Designing a minibinder for the ATP synthase epsilon chain

The target was the epsilon chain of ATP synthase from Prochlorococcus marinus, a small subunit of the enzyme that makes ATP.

Target sequence: MSLTLRVLAPDQSVFDGTAEEVILPSTTGLIGILPGHISLVTALDIGVMRVRTNGAWNSIALMGGFAEVEADDVTVLVNGAELGDSIDATTAEAELEQAKAKVSQMEGQEPSTEKIKAQQTFNRARARVQATK

Starting binder, 67 residues: MSEEVKELIKEAIKIMKKAVDMGASLELREEMFEAFEEWLKVLVKKGEITEEEAEEYLEEVEEEVLQ

The predicted pose of the binder on its target:
């Protein structure tokens, strides 16, 4: 028994194949999908999805979007996605440190567009680092 | 606009409409709409669709998904 999984960014398919299990970073929390799961549509956080294939887990960093589960078909539509294995961990860690410093510099400031963008950049960098592990 | 991009946009819209039919909360519908809007902005920046085309898709989705 298996799922069909497609992970689609605006300009490319990032994953298209079968999976034994998928864990989605839903805005309501992590959702585990196995064959036979009921129909579902959910929004996705900036975070990490996990995919089990041939007994092994792999991670995909997601930059937000939404997903549908229907009759063992999982479709993930996202603004950006990166296979964890394709991310340079050293570069990702450095980018996370830079993003964290920026957010810290703005601690205590009033809400602003710059503060929101800094937080989003931090969330994206964190997801990318998490996907390498 | 290429046929592959058009088909992908239609699939995204179909999924959002399905969520409405399944009783999605206003919060979920707003979250999906925001994600779709950002998704279209990427396509405009890459030259796959025009700003006018993106606006047309957004008006359709706003009417059917957020109303």
């Amino acid at each position: 028994m298996s799922l069909t999984l497609r992970v689609l960014a605006p300009d490319q398919s990032v994953f298209d194949g079968t999976a034994e299990e998928v864990i989605l970073p839903s805005t309501t929390g992590l959702i585990g999908i196995l064959p036979g799961h009921i129909s579902l549509v959910t929004a996705l956080d900036i975070g990490v999805m996990r995919v089990r294939t041939n007994g092994a887990w792999n991670s995909i960093a997601l930059m937000g979007g939404f997903a549908e589960v229907e009759a063992d078909d999982v479709t993930v539509l996202v603004n950006g996605a990166e296979l964890g294995d394709s991310i340079d961990a050293t570069t990702a860690e450095a980018e996370l440190e830079q993003a964290k410093a920026k957010v810290s510099q703005m601690e205590g400031q009033e809400p602003s567009t710059e503060k929101i963008k800094a937080q989003q950049t931090f969330n994206r960098a964190r997801a990318r680092v998490q996907a390498t592990k | 606009m290429s046929e592959e991009v058009k088909e992908l946009i239609k699939e995204a819209i179909k999924i959002m409409k399905k969520a409405v039919d399944m009783g999605a909360s206003l919060e979920l519908r707003e979250e999906m709409f925001e994600a779709f809007e950002e998704w279209l902005k990427v396509l405009v920046k890459k030259g796959e669709i025009t700003e006018e085309e993106a606006e047309e898709y957004l008006e359709e989705v706003e009417e059917e998904v957020l109303q």

The site lay across several target strands, including Val41, Phe66 and Leu77, and neighbouring loops bearing Pro10, Thr27 and Asn79. Two binder helices covered it. All structures and binding outcomes here were computed, and none was measured. Each round mutated the best design so far, the incumbent, and was judged against it.

Binding after the first round's mutations, V42I and L43M, was predicted to be stronger. Both second-helix positions still rested on the target's Pro10, while Ile42 and the binder's Glu38 now also reached target Asn79. This wider coverage probably helped, and the pair was carried forward.

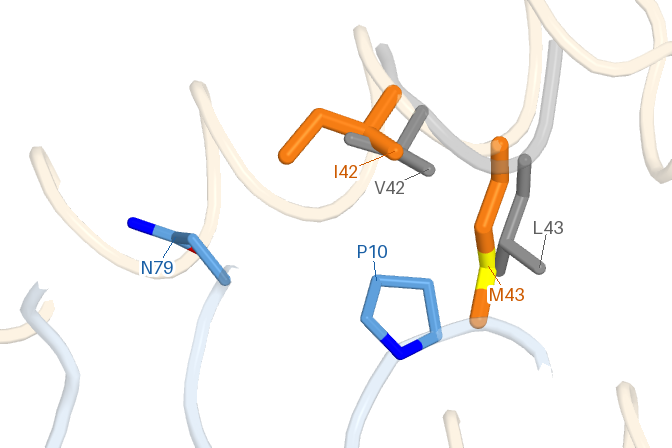
V42I and L43M near Pro10 and Asn79, with old side chains gray, new ones orange and target residues blue. Only one of the repeated predictions is pictured each time, with dashes for its possible hydrogen bonds; the description keeps to bonds found in a majority of the models.

For the E31H and K46Y variant, the predicted strength of binding shrank. His31 stayed against the target's Thr27 and Ala43 but lost the hydrogen bond to Thr27. Tyr46 touched target Asp11 but, being uncharged, could not keep lysine's salt bridge. Either loss could have been responsible.

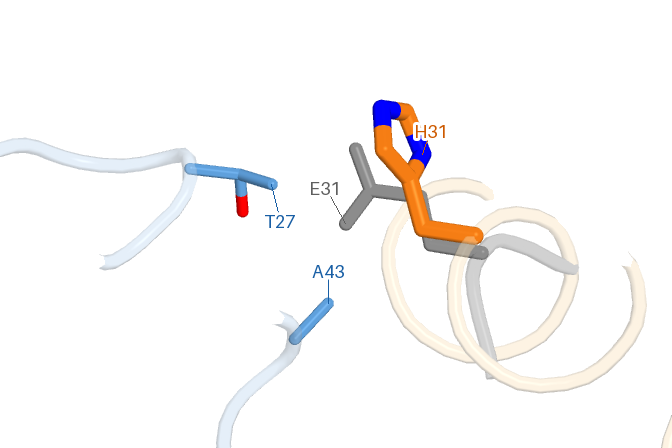
E31H beside target Thr27 and Ala43.

With F36L and E38A, the binder was expected to bind far less tightly. Phe36 had only grazed the target's Phe66, and leucine made no lasting contact. Ala38 gave up glutamate's hydrogen bond and most of its packing with target Asn79, a plausible part of the cost.

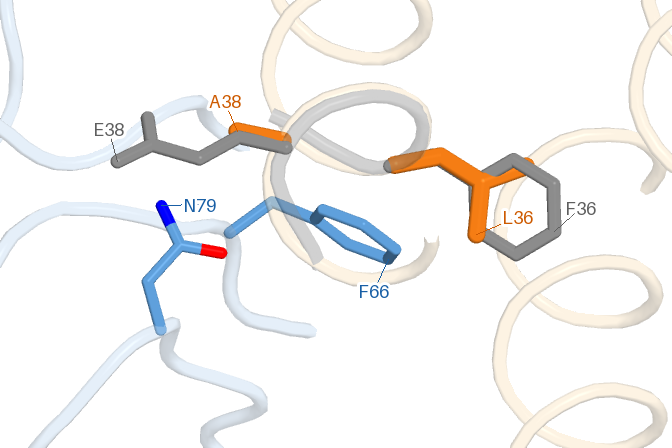
E38A and F36L with target Phe66 and Asn79.

Binding after K18R and L28M was predicted to be about the same, so the incumbent stayed. On the first helix, Arg18 kept lysine's salt bridges to the target's Glu68 and Glu70, though not its packing on Glu68. On the second, Met28 covered target Thr42 and Ala43 as leucine had.

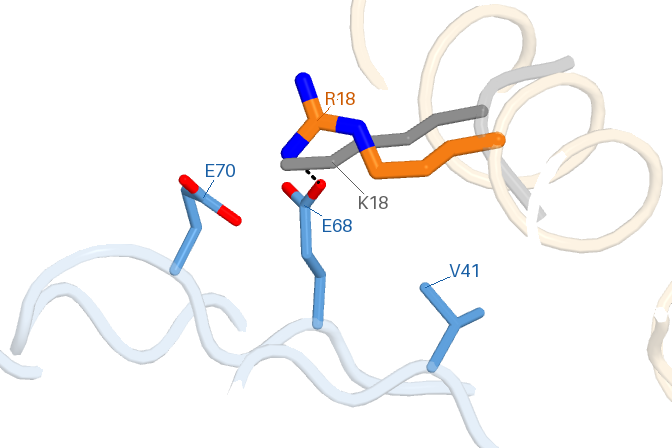
K18R with target Val41, Glu68 and Glu70.

For the E11R and L28N variant, predicted binding strength fell steeply. Glu11, on the first helix, had paired with the target's Arg6. Arginine set a like charge there instead, although it bonded to target Glu68 and Thr75. Polar Asn28 largely withdrew from target Thr42 and Ala43. Repulsion and lost packing may both have counted.

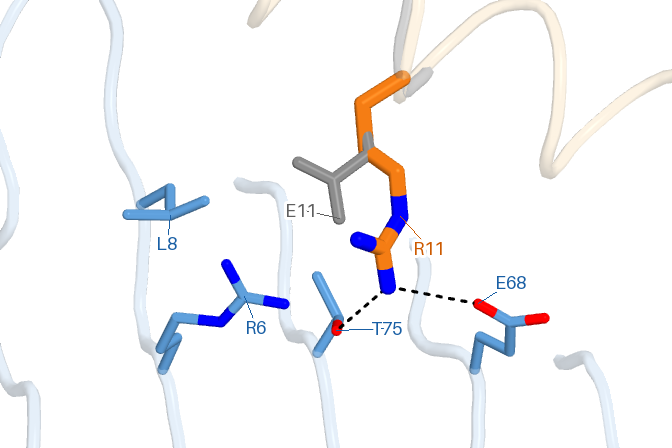
E11R among target Arg6, Leu8, Glu68 and Thr75.

With M32L and M43L, the binder was expected to bind about as tightly, and neither was kept. Leu32 added the target's Val41 and Ala43 to methionine's contact with Phe66, while binder Leu28 lost Ala43. At binder position 43, leucine met target Pro10 just as methionine had.

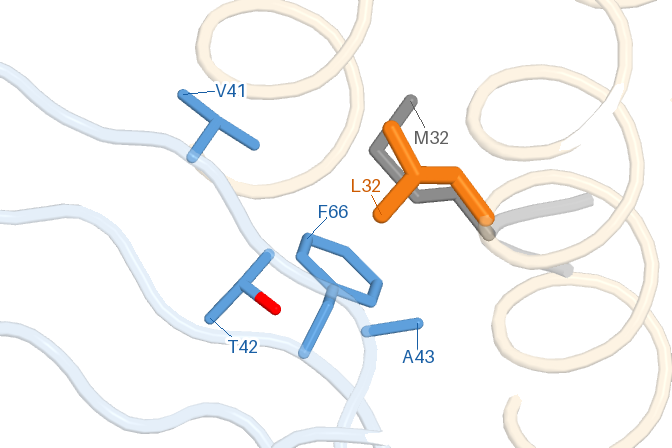
M32L with target Val41, Thr42, Ala43 and Phe66.

Binding after A12E and M32F was predicted to be far weaker, and the complex could not be modelled with confidence. Ala12 had lain just off the target's Phe66 and Leu77, and Met32 against Phe66. A charge beside that nonpolar patch or a bulky ring may have fitted poorly, but no reliable contacts showed which.

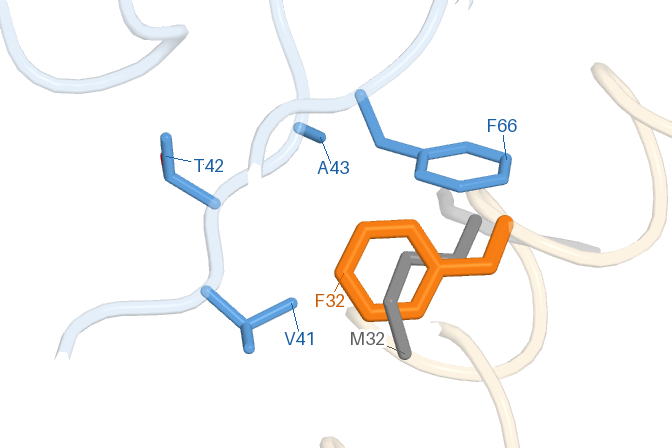
M32F with target Val41, Thr42, Ala43 and Phe66.

For the I15V and K18E variant, the computed strength of binding dropped sharply. The shorter Val15, on the first helix, lost the target's Val41 and picked up Leu77. Glu18 replaced two salt bridges with a negative charge close to target Glu68, a likely source of repulsion.

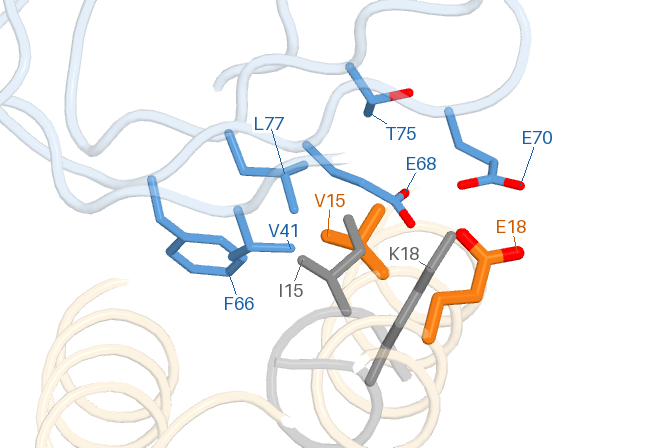
I15V and K18E with target Val41, Phe66, Glu68, Glu70, Thr75 and Leu77.

With E11D and I15G, the binder was expected to bind much less tightly, and no dependable arrangement emerged. Aspartate shortened the side chain that had reached the target's Arg6. Glycine removed the one spanning target Val41, Phe66, Glu68 and Thr75, and may also have loosened the helix.

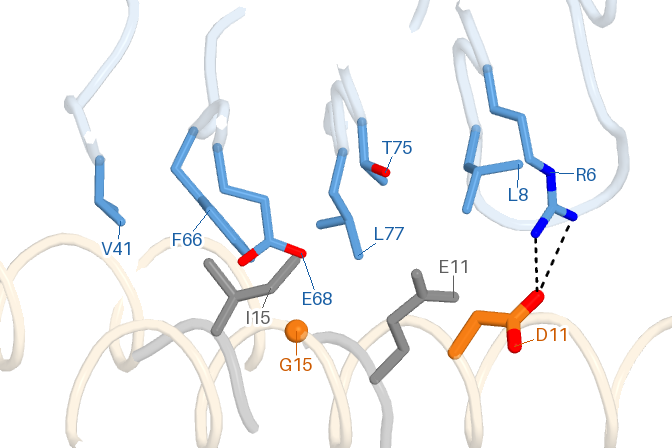
I15G and E11D with target residues including Arg6, Val41, Phe66 and Thr75.

Binding after E31Q and W39F was predicted to be stronger, and this design became the incumbent. Gln31 preserved the hydrogen bond to the target's Thr27. Phe39 lost tryptophan's hydrogen bond to the backbone of target Val78, but packed against Leu77 and Val78 as well as Pro10, and kept its own backbone bond to Asn79. The smaller ring may have seated better.

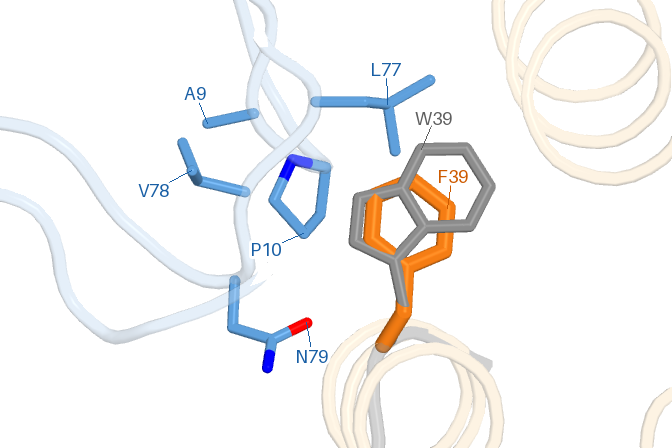
W39F among target Ala9, Pro10, Leu77, Val78 and Asn79.

For the I15V and M22L variant, predicted binding strength declined. Val15 held the target's Val41 this time, but exchanged Thr75 for Leu77. Leu22 lost methionine's contact with target Ser39 and merely brushed Val41. Shorter reach at either first-helix position could explain the result.

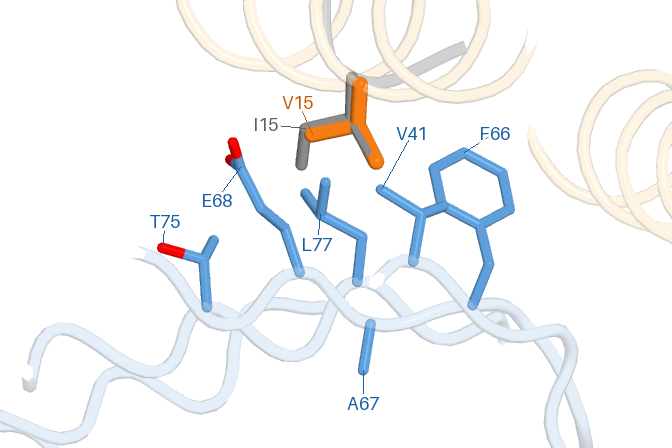
I15V with target residues including Val41, Phe66, Thr75 and Leu77.

With E38R and F39Y, the binder was expected to bind less tightly, and it sat differently on the target. Arg38 left the target's Asn79 for salt bridges with Glu68 and Asp73, near the like-charged Arg6. Tyr39 moved from target Pro10, Leu77 and Val78 to Val41 and Phe66. The new contacts apparently did not repay those abandoned.

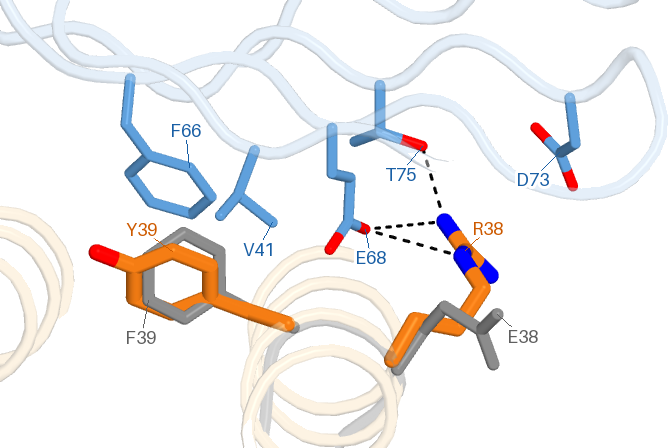
F39Y and E38R with target Val41, Phe66, Glu68, Asp73 and Thr75, the old binder laid onto the new pose.

Binding after E11L and E48K was predicted to be stronger, and both were carried forward. Leu11 surrendered the salt bridge to the target's Arg6 and only skimmed Arg6, Leu8, Thr75 and Leu77. In a binder loop, Lys48 reached target Asp11, where glutamate had made no regular contact. A positive charge may have suited that acidic neighbour, but the contacts explained the gain only in part.

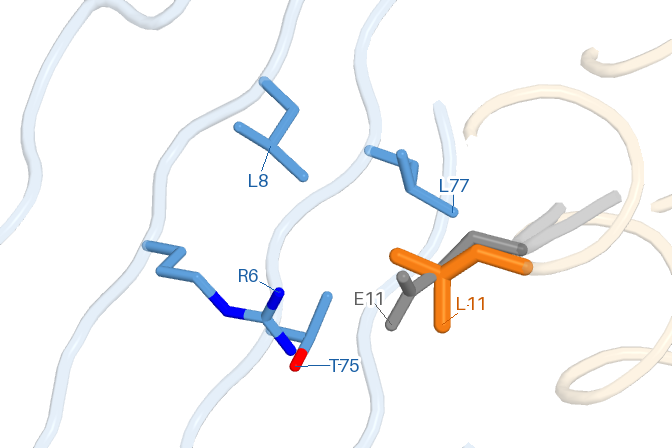
E11L near target Arg6, Leu8, Thr75 and Leu77.

For the Q31E and M32L variant, predicted binding strength persisted, leaving the incumbent in place. Glu31 bonded to the target's Thr27 as glutamine had, suggesting that the hydrogen bond mattered more than charge. Leu32 again gained target Val41 and Ala43 while binder Leu28 lost Ala43.

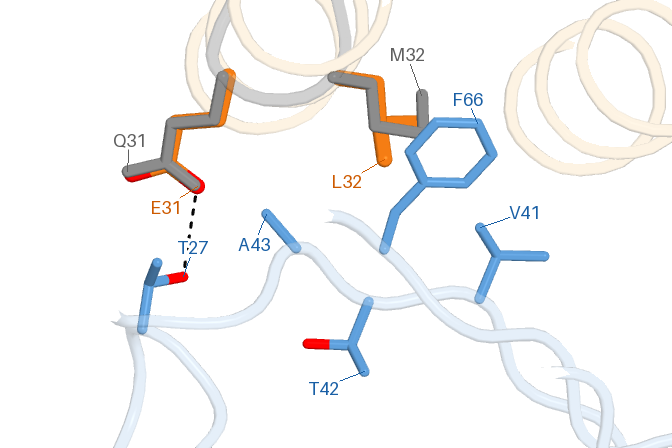
Q31E and M32L with target Thr27, Val41, Thr42, Ala43 and Phe66.

With L28I and F36I, the binder was expected to bind less tightly. Isoleucine, which branches close to the backbone, lacked Leu28's firm packing on the target's Thr42 and Ala43. Ile36 made closer contact with target Phe66, but this apparently did not compensate.

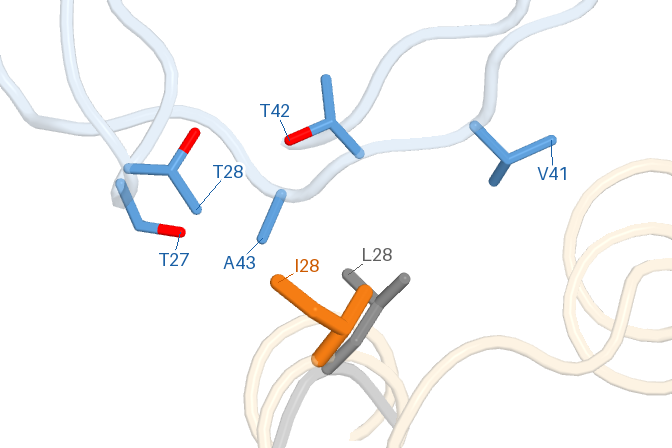
L28I with target Thr27, Thr28, Val41, Thr42 and Ala43.

Binding after K18P and A35V was predicted to be far weaker. Pro18 forfeited the salt bridges to the target's Glu68 and Glu70 and probably distorted the first helix. Val35 kept alanine's contacts with target Gly65 and Phe66, so any cost of its bulk was unclear.

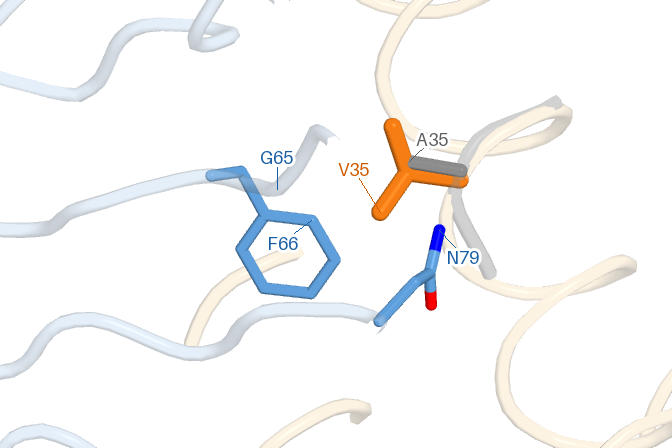
A35V with target Gly65, Phe66 and Asn79.

The best design came from the thirteenth round and carried E11L, E31Q, W39F, V42I, L43M and E48K. Its interface was modelled with confidence, and its predicted binding was far stronger than that of the starting design.

Final binder: MSEEVKELIKLAIKIMKKAVDMGASLELREQMFEAFEEFLKIMVKKGKITEEEAEEYLEEVEEEVLQ

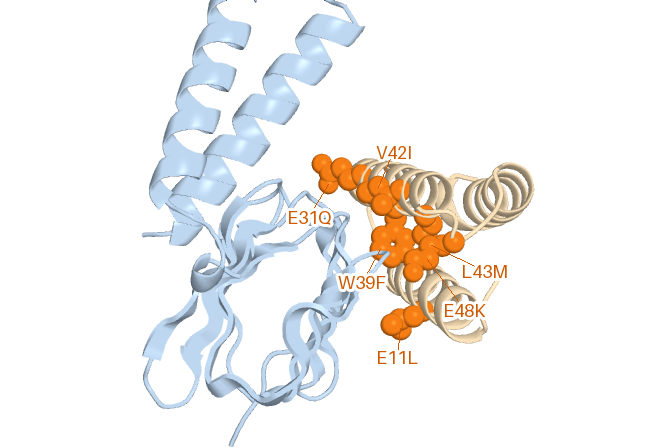
The final complex, with the target pale blue, the binder pale orange and side chains that differ from the start as orange spheres.

The predictions favored a nonpolar centre, with binder Ile15, Met16, Ala19, Met32 and Ala35 covering the target around Val41 and Phe66. Leucine also served at position 32, and leucine or methionine at 28 covered target Thr42 and Ala43. Around target Pro10, they favored binder Phe39, Ile42 and methionine or leucine at 43. At the edges, they favored lysine or arginine at 18 for target Glu68 and Glu70, lysines at 46 and 48 for Asp11, glutamine or glutamate at 31 for Thr27, and glutamate at 38 for Asn79. The salt bridge to target Arg6 appeared dispensable.

Because mutations came in pairs, individual effects remained inferences. With that caution, the predictions argued against placing like charges together, putting proline or glycine in the first helix, shortening binder Ile15, using asparagine or isoleucine at 28, and adding charge or bulk beside the target's Phe66.